Engineer: The target is a carboxypeptidase-like regulatory domain-containing protein from the Patescibacteria group.

Target sequence: MNPDFNLRKQLEIYFFISIAIVAISYGSWRAYPLIRGPSITVFSPKDGDIVSSSTFQIFGRVSHVKNISVQGRPIPIDTDGNFSEILVSFSPYTIITLTATDFYDKTITKTLRVTPKK

Starting binder: SSKKKKKELKKKIKKVQKKIIKLIKKIKKKKGKNPDDAEEVVFSPGVGSPEAIDYYQEVFELAADDPEDQNQLHYYLNELLYLETRLEALLAA

Predicted complex (target, then binder):
Amino acid sequence: MNPDFNLRKQLEIYFFISIAIVAISYGSWRAYPLIRGPSITVFSPKDGDIVSSSTFQIFGRVSHVKNISVQGRPIPIDTDGNFSEILVSFSPYTIITLTATDFYDKTITKTLRVTPKK
Amino acid sequence: SSKKKKKELKKKIKKVQKKIIKLIKKIKKKKGKNPDDAEEVVFSPGVGSPEAIDYYQEVFELAADDPEDQNQLHYYLNELLYLETRLEALLAA
């Protein structure tokens, strides 16, 4: 390989690094308020899932949350922010409402729809 | 102690079961249905059994025109399921 090839590679590397820095900076700035605020992530079930029985388990994790409730009933959160609860589902569908409150009394609500399999 | 926790949990379960029976009787009386079967189903073990679920589904459908009653029934059934699950965990320990 000749010197001109190495110089061109250096410029290509700097160009891609510059694009990556801009993308990371922009992505971080746009995502930062969402990451800092309270959040609810439900691992299972997903919205619109068909659950295999009329009783099913919901799993998820919260961030920056003091309290979480499911269907208006407070549920425990472990030290890592994980929660797990078993619920009853009725036909034709059940809307699961999760409400989380942070330490500043800011609330967020997440809803899921599940359908029991007959 | 484990015995004390089991006894408290059984008391809470019975309290919720009585609330569910009262609500089901209210719903059935509003619809002109015979409410007398509620106690047998609700006091039987396992809110998740196929027979119990079919019964609660029927009552849930009877209350379709009253969302407050449907929501209240769903709330108590989830509370009962939670308490029974906790009791089963203590018995398995």

All structures and binding effects here are predictions, not measurements, and may be mistaken.

How does the first trial, Gly46Ser + His74Gln + Leu81Phe in the binder, fare?

Analyst: It ranks lower than the start, which remains the template. The mutations replace a flexible loop glycine and alter two side chains in helix 4. Neither design is placed reliably on the target, so contacts cannot explain the difference.

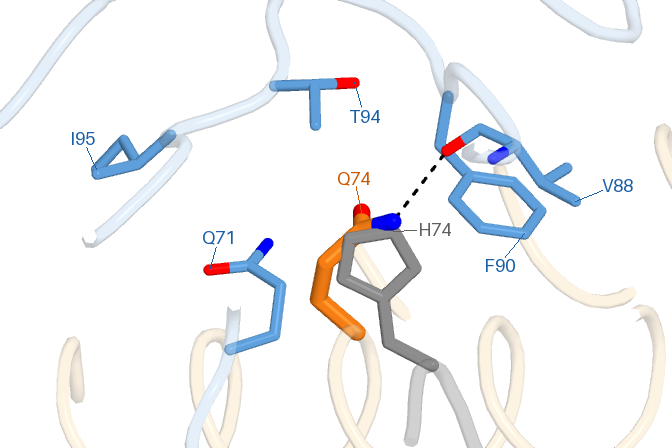
Binder mutation His74Gln, with the old side chain gray, the new one orange, and target residues including Gln71, Val88 and Phe90 blue. Dashes in these pictures mark polar contacts in a single prediction; the text follows the consensus of the predictions, so the two can differ.

Engineer: What about Tyr75Met + Leu77Ile?

Analyst: The modelled interface improves, and this becomes the template. The binder now adopts a definite pose, with Met75 in helix 4 against target Gln71 and Ile77 against target Val88 and Phe90. Branched isoleucine plausibly suits that hydrophobic patch, though either mutation could be responsible.

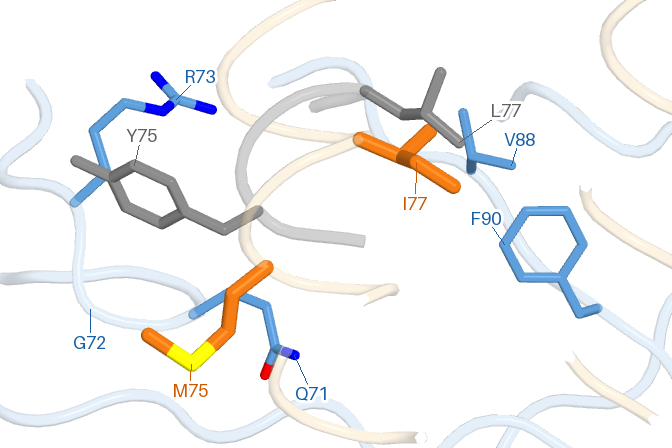
Tyr75Met + Leu77Ile with target Gln71, Val88 and Phe90.

Engineer: And Met75Asp + Asn78Glu?

Analyst: That is a far poorer predicted binder, with no dependable pose. In the template, binder Met75 rests on target Gln71, while binder Asn78 lies against target Leu87 and hydrogen-bonds to the backbone of Val88. Two carboxylates may be costly to bury against these uncharged partners.

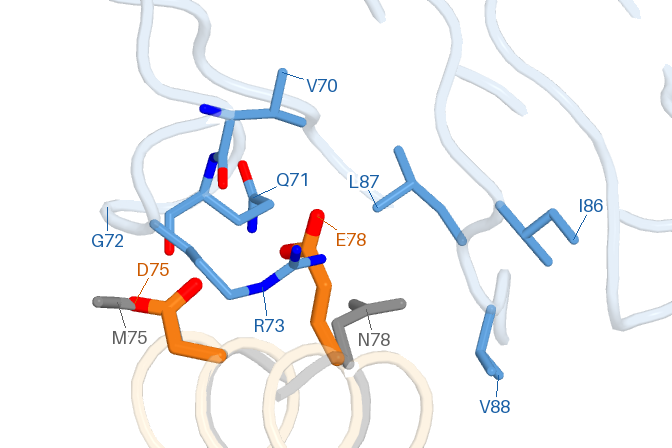
Met75Asp + Asn78Glu, overlaid on the earlier pose, with target Gln71, Leu87 and Val88.

Engineer: What does Tyr56Gln + Glu79Met do?

Analyst: It is predicted to diminish binding sharply, and the placement becomes uncertain. Binder Tyr56, in helix 3, normally leans on target Phe90, whereas Glu79, in helix 4, only grazes target Arg73. Losing the contact between aromatic rings is a likely cause, but the trial does not isolate it.

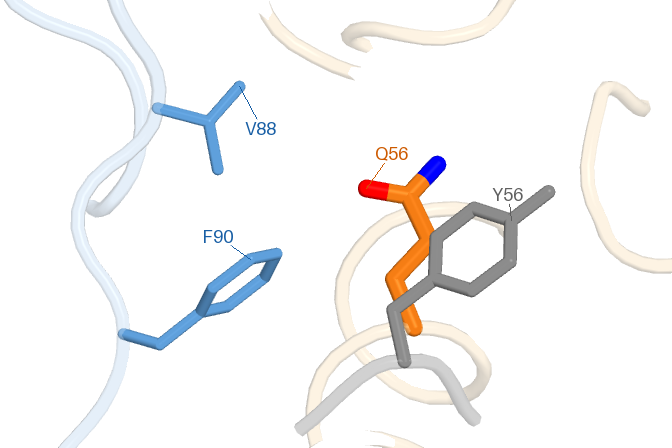
Tyr56Gln with target Val88 and Phe90.

Engineer: How about Phe60Trp + Asn71Gln + Glu79Val?

Analyst: It ranks lower and lacks a convincing pose. The template's Phe60, in helix 3, sits against target Phe90, while its Asn71 and Glu79 merely brush target Gln71 and Arg73, respectively. Tryptophan might be too bulky, or valine might weaken helix 4, since it favors helices less than glutamate does.

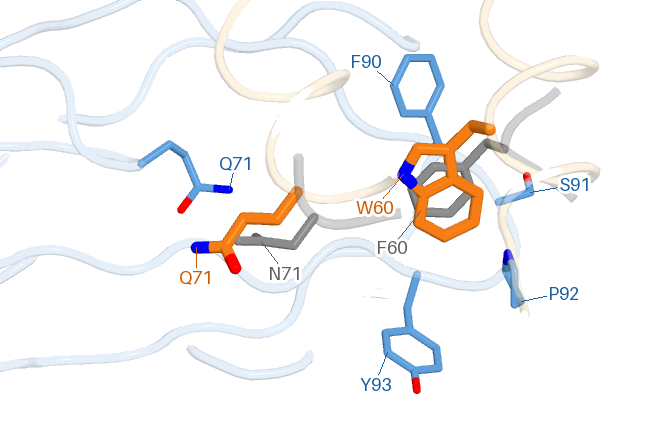
Phe60Trp + Asn71Gln with target Gln71, Phe90 and Tyr93.

Engineer: What happens with Gln57Tyr + Phe60His?

Analyst: The pair is predicted to be strongly deleterious, leaving no clear binding mode. Both original helix 3 residues touch target Phe90, and binder Gln57 also meets target Ser91 and hydrogen-bonds to its backbone. A rigid tyrosine probably cannot reproduce the amide's geometry, and histidine offers a smaller, more polar ring than phenylalanine.

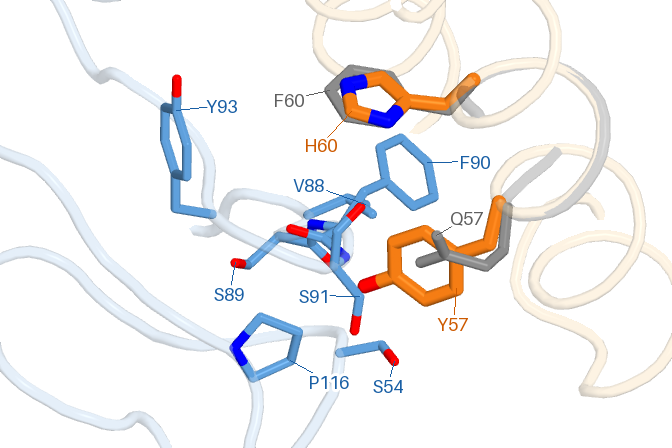
Gln57Tyr + Phe60His, overlaid on the earlier pose, with target Phe90, Ser91 and Tyr93.

Engineer: And Ile53Phe + Phe60Tyr?

Analyst: This is a far better predicted binder and becomes the template. In helix 3, Ile53 only skimmed target Ser54, Val88 and Phe90, but the larger Phe53 settles against them. Binder Tyr60 keeps the ring contact with target Phe90, adds Ser91, and hydrogen-bonds to the backbone of Tyr93, presumably through its new hydroxyl.

Elsewhere, binder His74 gains packing with target Val88, while binder Leu81 loses it with target Ile86. Both mutations look useful, although their shares cannot be separated.

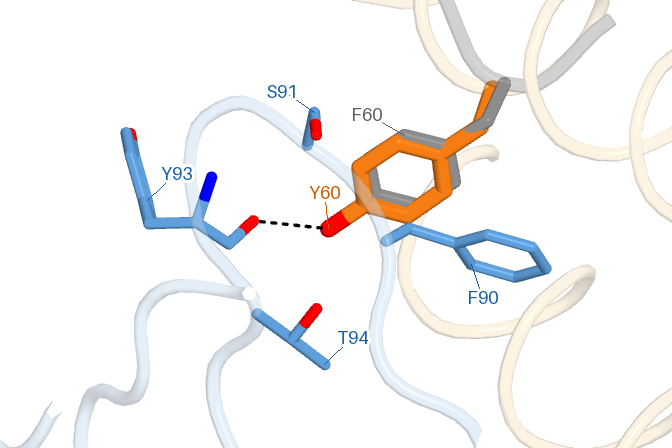
Phe60Tyr with target Phe90, Ser91 and Tyr93.

Engineer: Where does Asn71Gln + Asn78Asp land?

Analyst: It ranks far lower. Binder Gln71 trades the asparagine's hydrogen bond to target Gln71 for one to the backbone of target Ile95. Binder Asp78 retains the contacts with target Leu87 and Val88 and adds a hydrogen bond to target Gln71.

Binder Leu81 gains contact along the target strand from Ile86 to Val88, but binder His74 loses its hydrogen bond to target Gln71 and its packing there and on Val88. That disruption, or burying a new charge, may outweigh the gains.

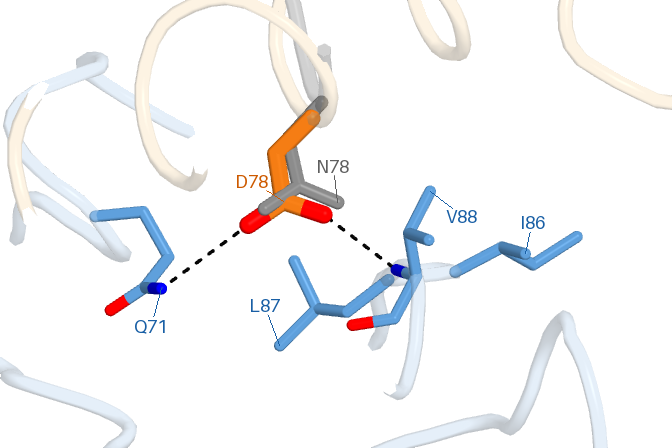
Asn78Asp with target Gln71, Leu87 and Val88.

Engineer: What comes of Phe53Leu + Gln57Glu?

Analyst: The modelled interface deteriorates badly, and no reliable pose remains. Leucine has less surface than phenylalanine to offer target Ser54, Val88 and Phe90. Glutamate keeps glutamine's shape but lacks its hydrogen-bond donor, which the backbone of target Ser91 may require.

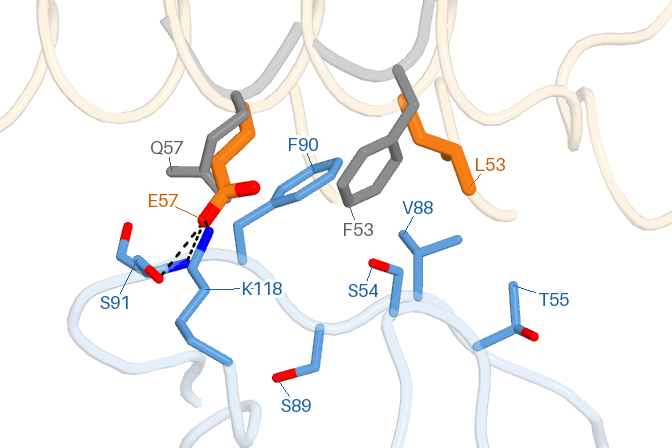
Phe53Leu + Gln57Glu with target Ser54, Val88, Phe90 and Ser91.

Engineer: And Tyr60Leu + Met75Ser?

Analyst: That is a much poorer predicted binder, without a settled position. Leucine removes both the ring lying against target Phe90 and Ser91 and the hydroxyl that can reach the backbone of target Tyr93. Serine may also be too short to replace methionine against target Gln71.

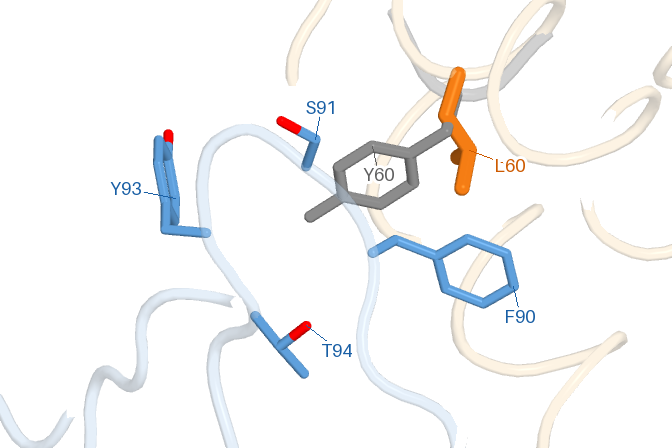
Tyr60Leu with target Phe90, Ser91 and Tyr93.

Engineer: How does Gln57Thr + Leu81Phe compare?

Analyst: It ranks far below the template, and its pose is uncertain. Threonine is polar but shorter than glutamine, so it may not reach the backbone of target Ser91. Binder Leu81 has only glancing contact with target Thr55, Ile86 and Val88, though that does not mean a phenylalanine has room there.

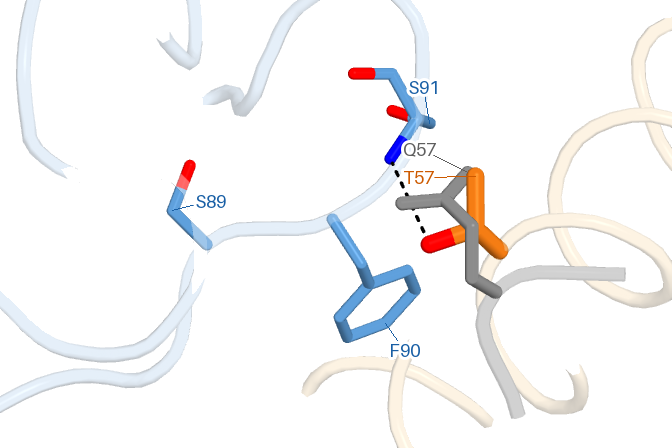
Gln57Thr with target Ser89, Phe90 and Ser91.

Engineer: What about Gln57Tyr + Glu61Arg?

Analyst: It is predicted to diminish binding greatly, again with no trustworthy placement. Binder Glu61, in helix 3, hardly reaches target Ser91, whereas binder Gln57 hydrogen-bonds to that residue's backbone. The recurring losses point toward a need for glutamine, although the charge reversal could contribute.

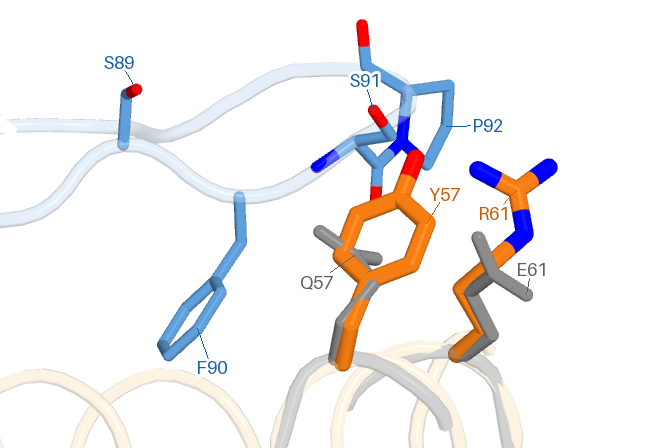
Gln57Tyr + Glu61Arg, overlaid on the earlier pose, with target Phe90, Ser91 and Pro92.

Engineer: What is the effect of Tyr60Phe + Glu61Ser + Met75Asn?

Analyst: The modelled interface deteriorates markedly, though a pose survives. Binder Phe60 still meets target Phe90 but gives up Ser91 and the backbone bond to Tyr93. Binder Ser61 stays peripheral, and Asn75 keeps contact with target Gln71 while adding a hydrogen bond to its backbone.

Binder Leu81 picks up target Ile86, but binder Asn71 loses its bond to target Gln71, and binder His74 its packing on target Val88. The missing hydroxyl is a plausible cause among several.

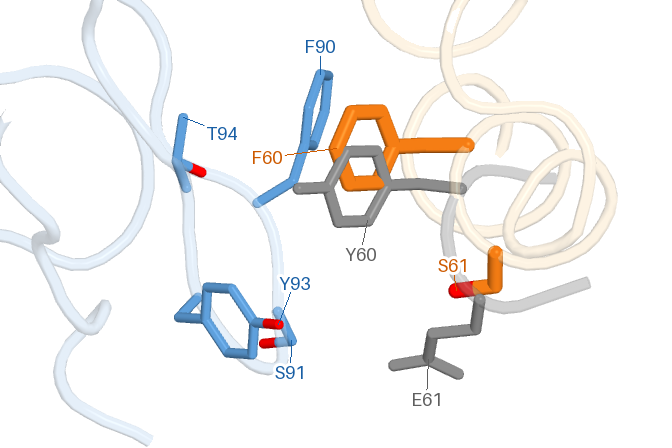
Tyr60Phe + Glu61Ser with target Phe90, Ser91 and Tyr93.

Engineer: And Tyr56Gly + Glu61Asp + Glu79Gln?

Analyst: The combination is predicted to be highly deleterious, and no definite pose emerges. The two binder glutamates have only marginal contact with target Ser91 and Arg73. Glycine is the likelier problem, since it removes a ring from target Phe90 and can loosen helix 3.

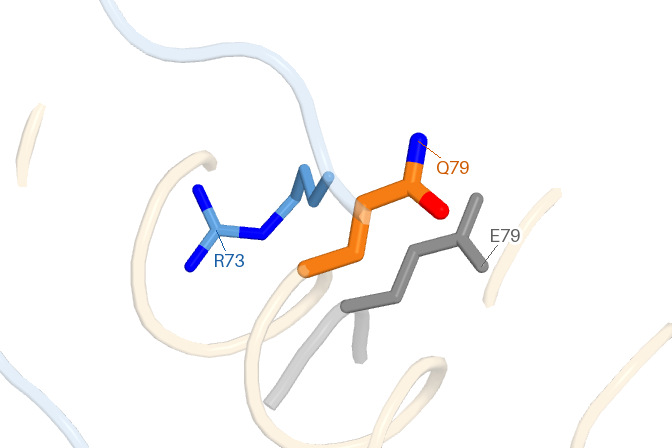
Glu79Gln with target Arg73.

Engineer: How does Phe53Ile + Glu79Asp do?

Analyst: It ranks much lower. Binder Asp79 forms a salt bridge with target Arg73, which glutamate scarcely touched, and binder Leu81 gains packing on target Ile86 and Leu87. However, binder Ile53 only skims target Ser54, Val88 and Phe90, and binder His74 no longer packs against that valine. The new salt bridge apparently cannot make up for poorer coverage of this patch.

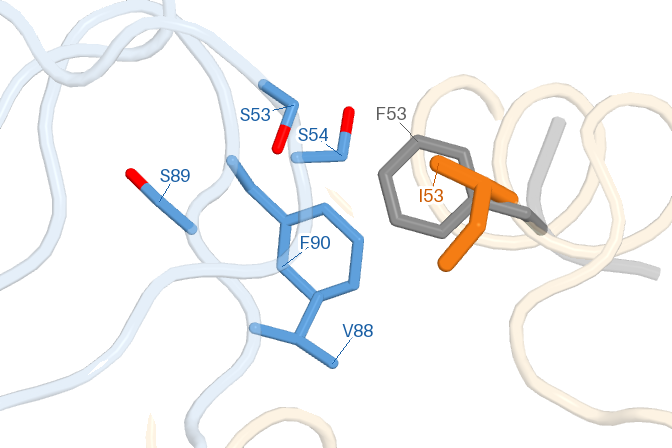
Phe53Ile with target Ser54, Val88 and Phe90.

Engineer: What about Gly48Met + Asn71Gln + Glu79Trp?

Analyst: It is predicted to boost binding and becomes the template. The binder's loop glycine had no steady contact, but Met48 reaches target Ser54 and Thr55. Binder Gln71 keeps the hydrogen bond to target Gln71 and adds one to the backbone of target Ile95. Binder Trp79 turns a faint contact into packing on target Arg73 and Pro74, and binder Asn78 gains packing on target Val88.

A broad indole is a natural partner for arginine and proline, but no single mutation can take the credit. Asn71Gln also appears in two lower-ranking trials, so its companions seem to matter.

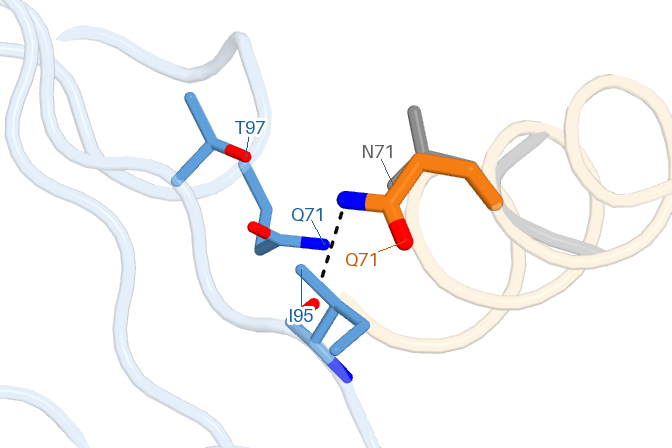
Asn71Gln with target Gln71, Ile95 and Thr97.

Engineer: And His74Asn + Asn78Asp?

Analyst: That is a far poorer predicted binder, which cannot be placed with confidence. The template's His74 nestles among target Gln71, Val88, Phe90 and Thr94, hydrogen-bonding to that glutamine and to the valine's backbone. Asparagine probably cannot span those partners. Aspartate also puts a charge where binder Asn78 bonds to the same backbone.

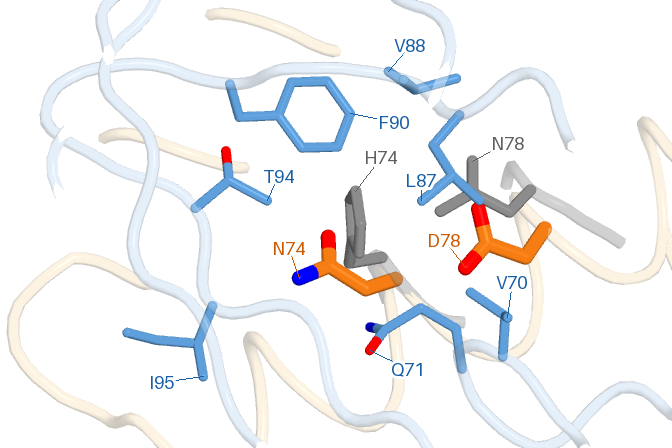
His74Asn + Asn78Asp, overlaid on the earlier pose, with target Gln71, Val88 and Phe90.

Engineer: What does Phe53Asn + Glu61Val give?

Analyst: It ranks lower. Binder Asn53 loses target Ser54 and only brushes Val88 and Phe90, while binder Val61 remains at the fringe of target Ser91. Binder His74 again loses its packing on target Val88, suggesting that the Phe53 ring helps seat helix 4 too.

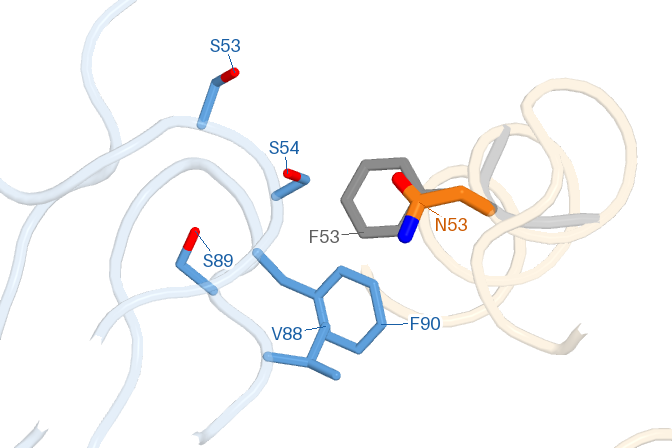
Phe53Asn with target Ser54, Val88 and Phe90.

Engineer: Which design is best overall?

Analyst: The template carrying Gly48Met + Ile53Phe + Phe60Tyr + Asn71Gln + Tyr75Met + Leu77Ile + Glu79Trp. It ranks far higher than the start and has a confidently predicted interface.

Its sequence: SSKKKKKELKKKIKKVQKKIIKLIKKIKKKKGKNPDDAEEVVFSPGVMSPEAFDYYQEVYELAADDPEDQQQLHMYINWLLYLETRLEALLAA

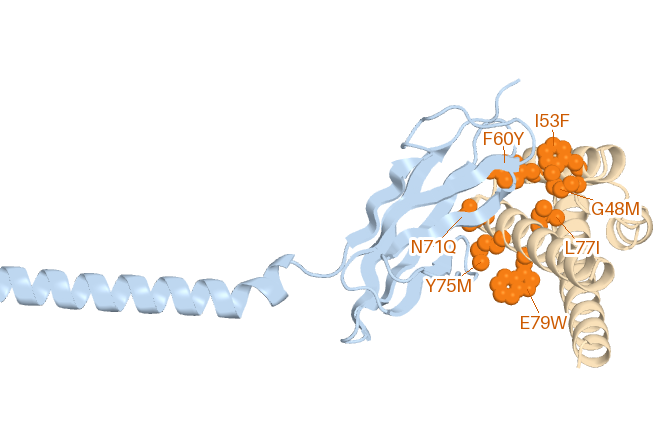
The final complex, with the target pale blue, the binder pale orange, and side chains that differ from the start as orange spheres.

Engineer: What does this target want from a binder?

Analyst: The predictions favor aromatic and hydrophobic cover over target Val88 and Phe90, supplied by binder Phe53, Tyr56, Tyr60 and Ile77. Around that patch, they favor polar groups that reach the target's backbone: binder Gln57 to Ser91, Tyr60 to Tyr93, Gln71 to Ile95, and both His74 and Asn78 to Val88. At the edges they favor large packing side chains, with binder Met48 on target Ser54 and Thr55, Met75 on target Gln71, and Trp79 and Tyr82 on target Arg73.

They disfavor shrinking the binder's rings at 53, 56, 60 and 74, replacing its Gln57, or putting acids at 75 and 78. An added hydrogen bond or salt bridge does not appear to compensate for disturbing the central contacts. Because every trial combines mutations, these preferences for individual positions remain inferences.